# Reshaping a nanobody against a Methanosphaera protein

The target is a DUF5655 domain-containing protein from Methanosphaera.

Target sequence: MTYGDKSIVEIIGDDEYPLCEMFNKLISRIDSKTSNVVKQINDDEIIYSNRNMEFAKIIPEEDHVKVIVEVPYDRIIDLSGRCSVEKFAGYNETDLVSFNITNQMDMQYAVSMYDQAYTYVKRLKL

Starting nanobody, numbered sequentially along the chain: EVQLVESGGGLVQAGGSLRLSCVASGITSGNNALAWYRQPPGNERDWVATIASTYTTYADSVKGRFTVSRDNAKNTLYLQMNSLEPEDTATYYCWDFVENIWGQGTLVTVSS

Backbone model:
């Protein structure tokens, strides 16, 4: 559920969204780090995929920006330890790893988790 | 092919004003989320302002001094920059949020 039940495109410019600056910066950082990534924007999610395998989602919610990455959790570095992990719920037996960010110091954590999921998915042999 | 081309940068004294333009060319998807970013020398790109549908929003550091607007007939995004400070010195880029396309940038230098 997005902020105010608004679409992603509405939220990115909405000055009443308290996390709008963080959300803008997060997406531009993620988008600058990728090649061979398809970005899809639905009404309520930004979805990143490589070779038709979804590996990350970003959802601007009321009190946080939710990030979901698809990666084997035992193969990554998670320094904060605050993820919710759903084992084998992703594509190719990856885990669904979710966490919320609320401030700009959290952005580096989100980018790190995105990078690790992308590094994993781009190396898969199909 | 969609391209974004920025212009209007230059040298200006502190307290002065500049108006930047970003012209979109090529086939557009009909989306309407465009942003201004700036990259100060030796630093990362930093968000300035976004215009999306009926909404506009600004970074706190530029509120009250900068105004973003668009002219849909010309496919042009504008950034009006007033009361410029040396800290506003940067290369300014426009960015299409949906297509993930950047322009090549236009340099703004604010001298004290």
């Amino acid at each position: 559920m997005t902020y105010g039940d608004k679409s992603i495109v509405e939220i990115i410019g909405d000055d009443e969204y308290p996390l709008c600056e963080m959300f803008n910066k997060l997406i531009s950082r993620i988008d600058s780090k990728t090649s061979n990534v398809v970005k899809q924007i639905n009404d309520d999610e930004i979805i990143y995929s490589n070779r038709n395998m979804e590996f990350a989602k970003i959802i601007p919610e009321e009190d946080h920006v939710k990030v979901i990455v698809e990666v084997p959790y035992d193969r990554i570095i998670d320094l904060s330890g605050r993820c919710s992990v759903e084992k084998f719920a992703g594509y190719n037996e990856t885990d669904l790893v979710s966490f919320n960010i609320t401030n700009q110091m959290d952005m580096q954590y989100a980018v790190s988790m995105y990078d690790q999921a992308y590094t994993y998915v781009k190396r898969l042999k199909l | 092919e969609v391209q974004l081309v920025e212009s209007g940068g230059g040298l200006v004294q502190a307290g002065g004003s500049l108006r930047l333009s970003c012209v979109a060319s090529g086939i557009t998807s009909g989306n309407n989320a465009l942003a201004w970013y700036r990259q100060p020398p030796g630093n990362e790109r930093d968000w300035v302002a976004t215009i999306a549908s009926t909404y506009t929003t600004y970074a706190d550091s530029v509120k009250g001094r900068f105004t973003v607007s668009r002219d849909n007939a010309k496919n042009t995004l504008y950034l009006q920059m007033n009361s410029l400070e040396p800290e506003d010195t940067a290369t300014y880029y426009c960015w299409d949020f949906v297509e993930n396309i950047w322009g090549q940038g236009t340099l703004v230098t604010v001298s004290s």

All structures and binding outcomes here are computed predictions, with no experiment behind them.

## Round 1: Phe97Lys

Binder Phe97, in CDR3, nestles among target Ile8, Ile12, Ile27, Ile41 and Ile46, and its backbone hydrogen-bonds to Lys39. The predicted effect of Phe97Lys on binding is strongly detrimental. No reliable bound arrangement emerges, probably because burying a charge among isoleucines is costly. The starting design remains the parent sequence.

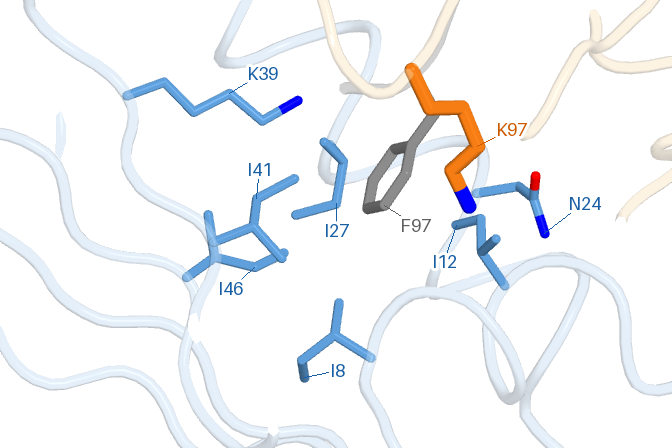
Phe97Lys overlaid on the parent pose, with the old side chain gray, the new one orange, and target residues including Ile8, Ile12 and Ile27 blue. These views use one predicted model apiece and draw its polar contacts as dashes; the text follows the consensus of the predictions, so the two can differ.

## Round 2: Trp95Gly

Binder Trp95, also in CDR3, lies against target helix residues Ile27, Ser28 and Asp31. Consider Trp95Gly, which is predicted to worsen binding greatly. The binder's placement becomes uncertain. Glycine removes a broad aromatic surface and may also loosen the loop.

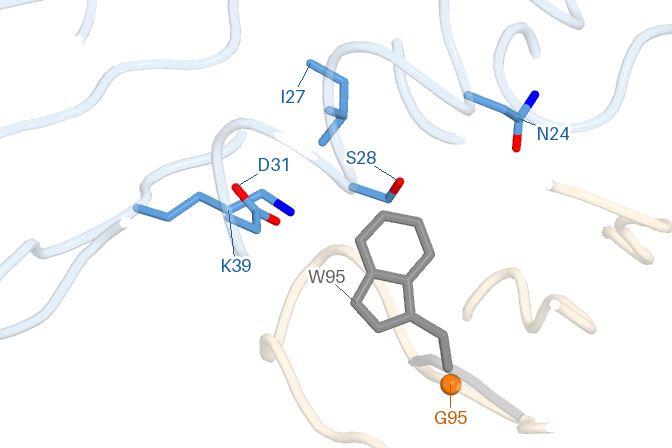
Trp95Gly overlaid on the parent pose, beside target Ile27, Ser28 and Asp31.

## Round 3: Thr56Asn

In CDR2, Thr56 shares a backbone-to-backbone hydrogen bond with target Gly13. Thr56Asn leaves the modelled hold on the target looser than that of the parent sequence. The complex is not dependably placed, and a bond between backbones does not explain why this side chain matters.

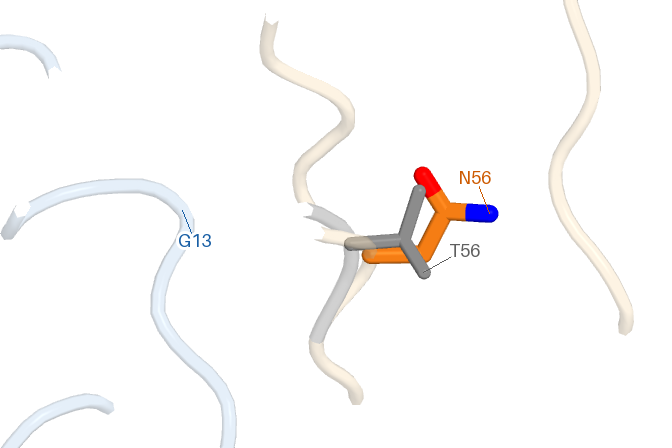
Thr56Asn next to target Gly13.

## Round 4: Ala33Leu + Thr56Gly + Phe97His

Ala33 in CDR1 grazes target Val9 and Ile12, binder Thr56 bonds to target Gly13, and binder Phe97 fills the isoleucine cluster. Think of this trio as a large downgrade to predicted binding. No convincing complex results. The more polar histidine may suit the cluster poorly, but the substitutions cannot be judged separately.

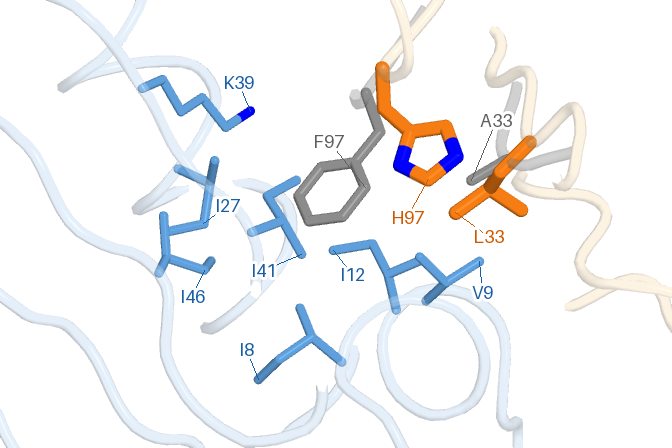
Phe97His and Ala33Leu overlaid on the parent pose, among target Val9, Ile12, Ile27 and Ile41.

## Round 5: Trp95Gln + Val98Ile + Asn100Tyr

Within CDR3, Trp95 covers the target helix around Ser28, Val98 touches target Ile41, and Asn100 hydrogen-bonds to the backbone of target Asp31. With these substitutions, the predicted association seems to deteriorate sharply. The new contacts are too uncertain to read. Losing tryptophan may contribute, as in round 2, though nothing isolates it here.

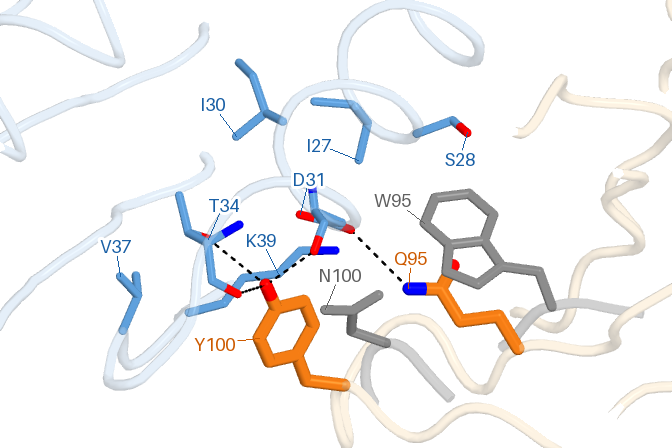
Asn100Tyr and Trp95Gln near target Ile27, Ser28, Asp31 and Lys39.

## Round 6: Tyr55Arg

Tyr55 in CDR2 hydrogen-bonds to target Lys6 and rests against Glu10, Gly13 and Asp14. The modelled interaction of the Tyr55Arg variant gains strength over the parent sequence. The arginine forms salt bridges with target Asp14, Asp15 and Glu16. Matching this acidic loop with a positive charge apparently outweighs the loss of hydrogen bonds from binder Tyr37 and Thr56. Tyr55Arg is carried forward.

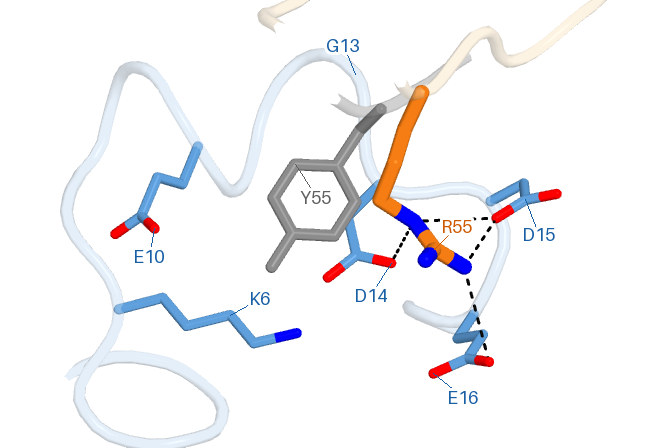
Tyr55Arg beside target Lys6, Glu10, Asp14, Asp15 and Glu16.

## Round 7: Phe97Val

In the new parent sequence, binder Phe97 touches target Val9 as well as the isoleucines. The computed effect of Phe97Val on binding is severely detrimental. Valine keeps the backbone bond to target Lys39 but, of the cluster, reaches only Ile12. Being hydrophobic seems insufficient without the bulk to fill the site.

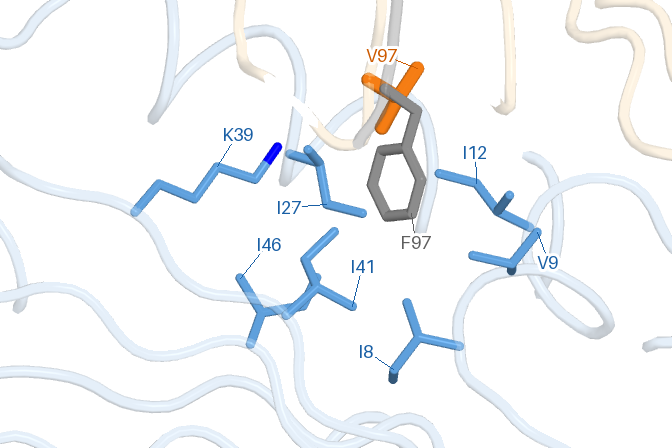
Phe97Val among target Ile8, Ile12, Ile27, Ile41 and Ile46.

## Round 8: Thr57Val + Phe97Leu + Asn100Gln

Thr57 in CDR2 contacts target Gly13, Asp15 and Cys20, while binder Phe97 occupies the cluster and binder Asn100 leans on target Asp31. Consider this combination, which is expected to weaken binding substantially. It yields no trustworthy placement. Leucine may replace the aromatic ring poorly, but either accompanying substitution could also be responsible.

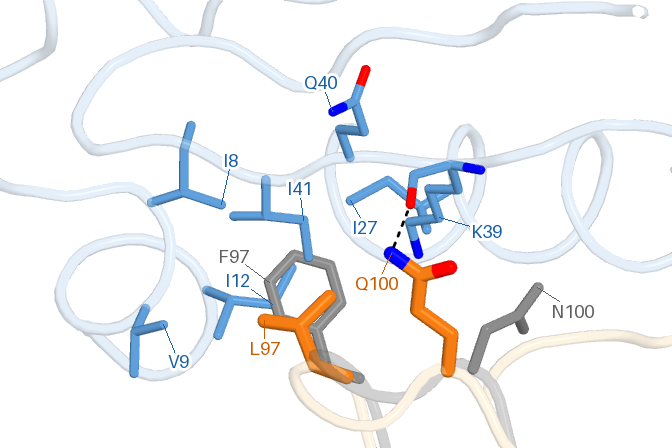
Phe97Leu and Asn100Gln with target Ile12, Ile27, Lys39 and Ile41.

## Round 9: Asn100Gln

Binder Asn100, resting against target Asp31, now changes alone. Asn100Gln leaves the predicted hold on the target far looser. The bound geometry is unresolved, but since the amide is retained, the extra methylene may be the problem. This substitution could be enough to explain round 8, so that result says little about leucine.

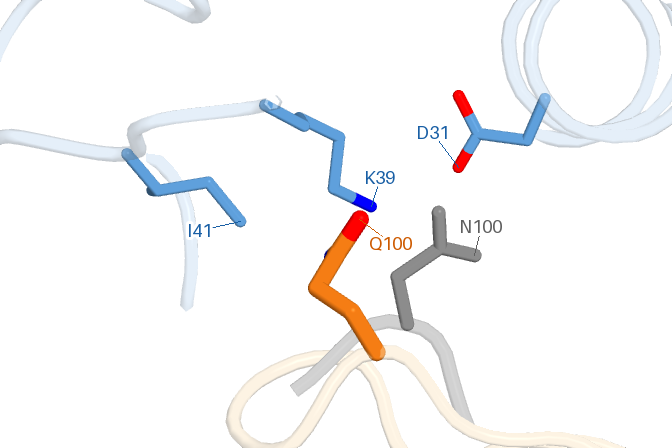
Asn100Gln overlaid on the parent pose, near target Asp31, Lys39 and Ile41.

## Round 10: Thr57Ser

Binder Thr57 sits against target Gly13, Asp15 and Cys20. Think of Thr57Ser as an upgrade to predicted binding. Serine gives up Cys20 and hydrogen-bonds to the backbone of target Ile12. Nearby, binder Ala52 meets target Val9, and binder Arg55 trades its salt bridges with target Asp15 and Glu16 for contact with Glu10 and Gly13. Removing a methyl group may let CDR2 settle more comfortably. Thr57Ser joins the parent sequence.

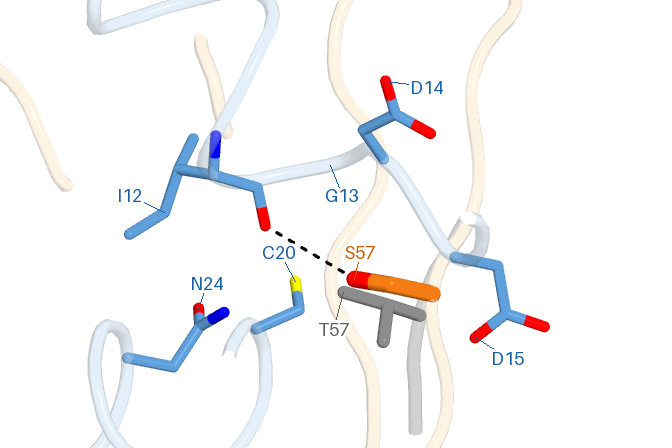
Thr57Ser beside target Ile12, Gly13, Asp15 and Cys20.

## Round 11: Tyr58Arg + Ala59Leu + Asn100Trp

In CDR2, the Tyr58 backbone bonds to target Asp15 and Ala59 brushes target Glu21. Binder Asn100 bonds to the backbone of target Asp31. With these substitutions, the modelled association seems to deteriorate markedly. Binder Arg58 keeps its backbone bond, the leucine presses against target Glu21, and the tryptophan spreads over target Asp31, Thr34, Lys39 and Tyr48. Added contact is no guarantee: position 100 loses its hydrogen bond and binder Trp95 loses touch with target Ser28, either of which may matter.

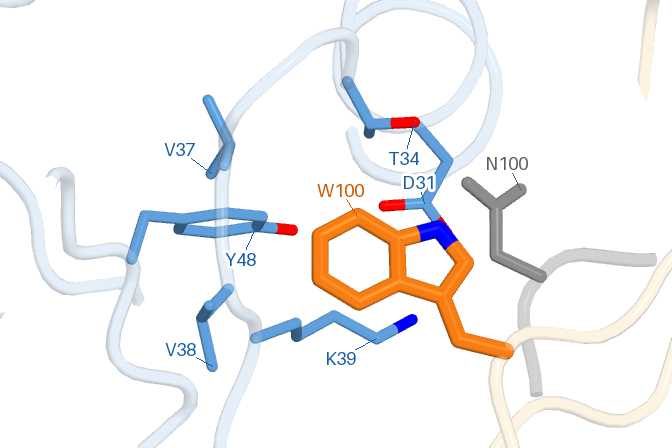
Asn100Trp near target Asp31, Thr34, Lys39 and Tyr48.

## Round 12: Asn31Thr + Ser53Leu + Val98Phe

Asn31 in CDR1 skims target Val9, Ser53 in CDR2 has no consistent partner, and binder Val98 touches target Ile41. The predicted interaction of this variant roughly keeps the strength of the parent sequence. The threonine makes no lasting contact, the leucine reaches target Val9, and the phenylalanine spans Val9 and Ile41. The extra hydrophobic contact brings no evident net benefit, and the parent sequence stands.

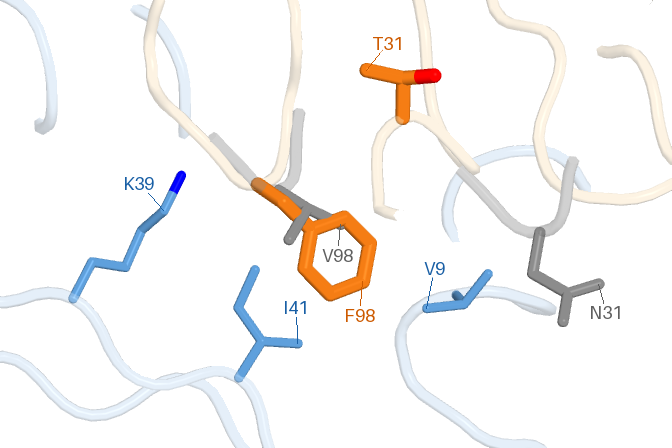
Val98Phe and Asn31Thr with target Val9, Lys39 and Ile41.

## Round 13: Val98Phe

Binder Val98, beside target Ile41, is now replaced on its own. The predicted effect of Val98Phe on binding is detrimental. The ring again touches target Val9 and Ile41, so the contacts do not explain the decline. Its companions in round 12 may have offset a cost.

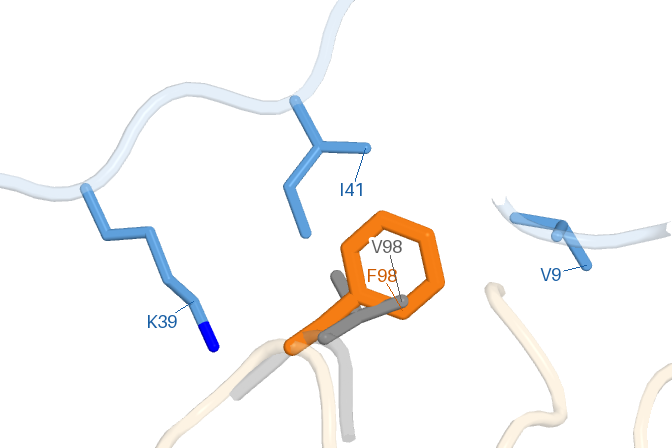
Val98Phe beside target Val9, Lys39 and Ile41.

## Round 14: Asn31Leu

Binder Asn31 makes only glancing contact with target Val9. Consider Asn31Leu, which tends to leave predicted binding alone. Leucine is just as marginal there, suggesting that this position lies at the rim of the interface. The substitution is not kept.

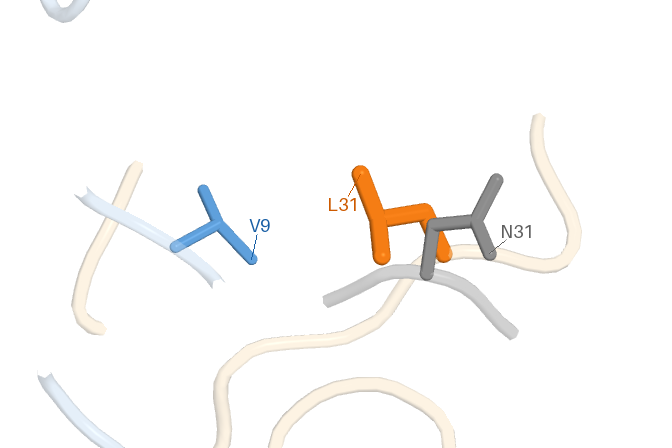
Asn31Leu near target Val9.

## Round 15: Asn31Leu + Thr56Arg + Ser57Lys

Binder Asn31 borders target Val9, while binder Thr56 and Ser57 bond to the target backbone at Gly13 and Ile12, respectively. This combination leaves the computed hold much looser. The leucine has no stable partner and the arginine preserves the Gly13 bond, but the lysine loses the Ile12 bond. Binder Ala52 and Arg55 also undo their contact changes from round 10. Bulk at position 57 plausibly unseats CDR2, although Thr56Arg may share the blame.

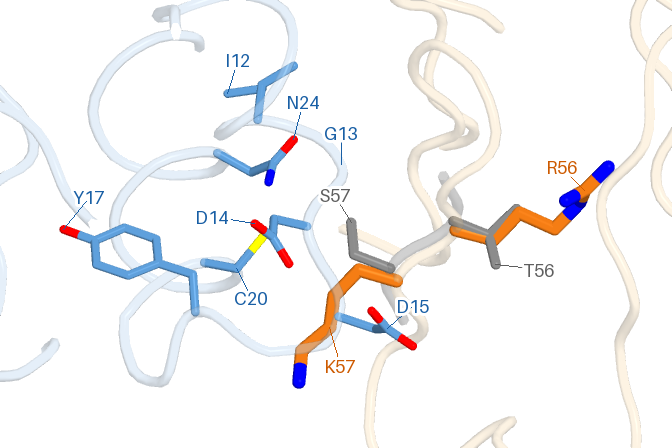
Ser57Lys and Thr56Arg beside target Ile12, Gly13, Asp15 and Cys20.

## Round 16: Phe97Arg

Binder Phe97 is still surrounded by the target's isoleucines. Think of Phe97Arg as a major downgrade to expected binding. No credible docking arrangement appears. As with lysine, a charged group probably finds nothing in this nonpolar site to replace the water it must shed.

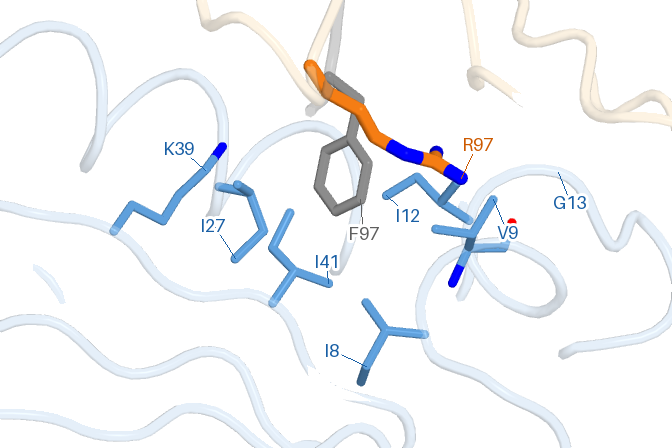
Phe97Arg overlaid on the parent pose, among target Ile8, Ile12, Ile27 and Ile41.

## Round 17: Val98Phe + Glu99Asn + Asn100Ser

In CDR3, Val98 touches target Ile41, Glu99 has no regular partner, and Asn100 bonds to the backbone of target Asp31. With these substitutions, the predicted association seems to improve. Binder Phe98 covers target Val9 and Ile41, binder Asn99 stays unengaged, and binder Ser100 hydrogen-bonds to target Asp31 and Lys39. In the framework, Trp102 gains a hydrogen bond to target Ser32, while Asp60 loses one to target Glu21. Because Val98Phe alone is unfavorable, the serine is a plausible source of the gain, but it is not separated from Glu99Asn. All three are kept.

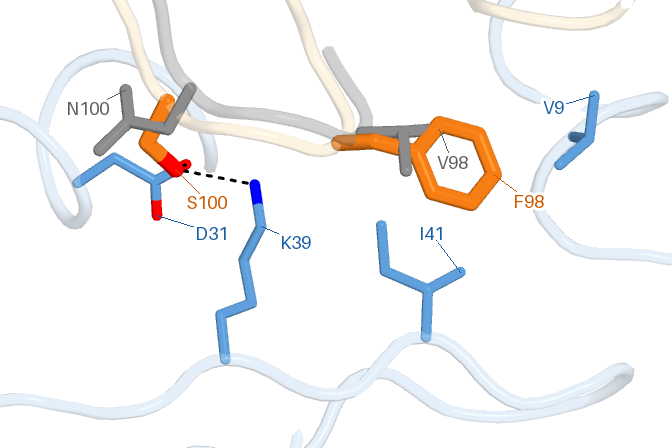
Asn100Ser and Val98Phe with target Val9, Asp31, Lys39 and Ile41.

## What the predictions favor

The best design carries Tyr55Arg + Thr57Ser + Val98Phe + Glu99Asn + Asn100Ser. It is predicted to bind far better than the start, with a confidently modelled interface.

Final sequence: EVQLVESGGGLVQAGGSLRLSCVASGITSGNNALAWYRQPPGNERDWVATIASTRTSYADSVKGRFTVSRDNAKNTLYLQMNSLEPEDTATYYCWDFFNSIWGQGTLVTVSS

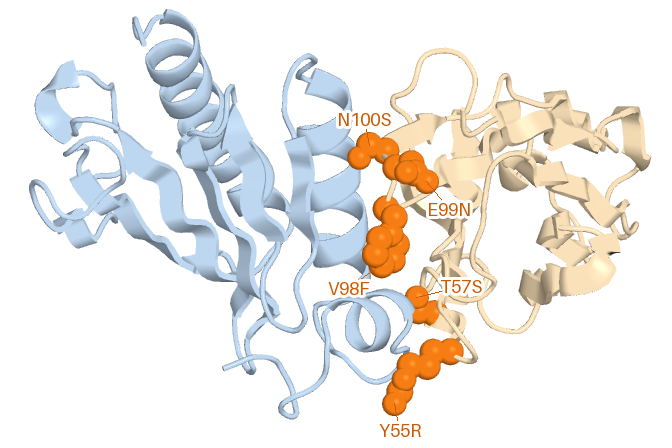
The whole final complex, with the target pale blue, the binder pale orange, and side chains that differ from the start as orange spheres.

The predictions favor aromatic anchors in CDR3: Phe97 in the target's isoleucine cluster and Trp95 on the helix around target Ser28. In CDR2, they favor a positive Arg55 facing target Glu10 and Asp14, and a small Ser57 whose hydroxyl can reach the target backbone. Binder position 100 appears to suit a short polar side chain, while Phe98 has support only in combination.

The framework also contributes in the models, although it is never varied. Its Tyr37 and Trp47 bond to target Asn24, and its Glu44, Asp46 and Lys63 pair with target Arg29, Lys25 and Asp15, respectively.

On the binder, the predictions argue against charge or a small side chain at 97, stripping the ring from 95, asparagine at 56, lengthening 100 and, less certainly, adding bulk at 57.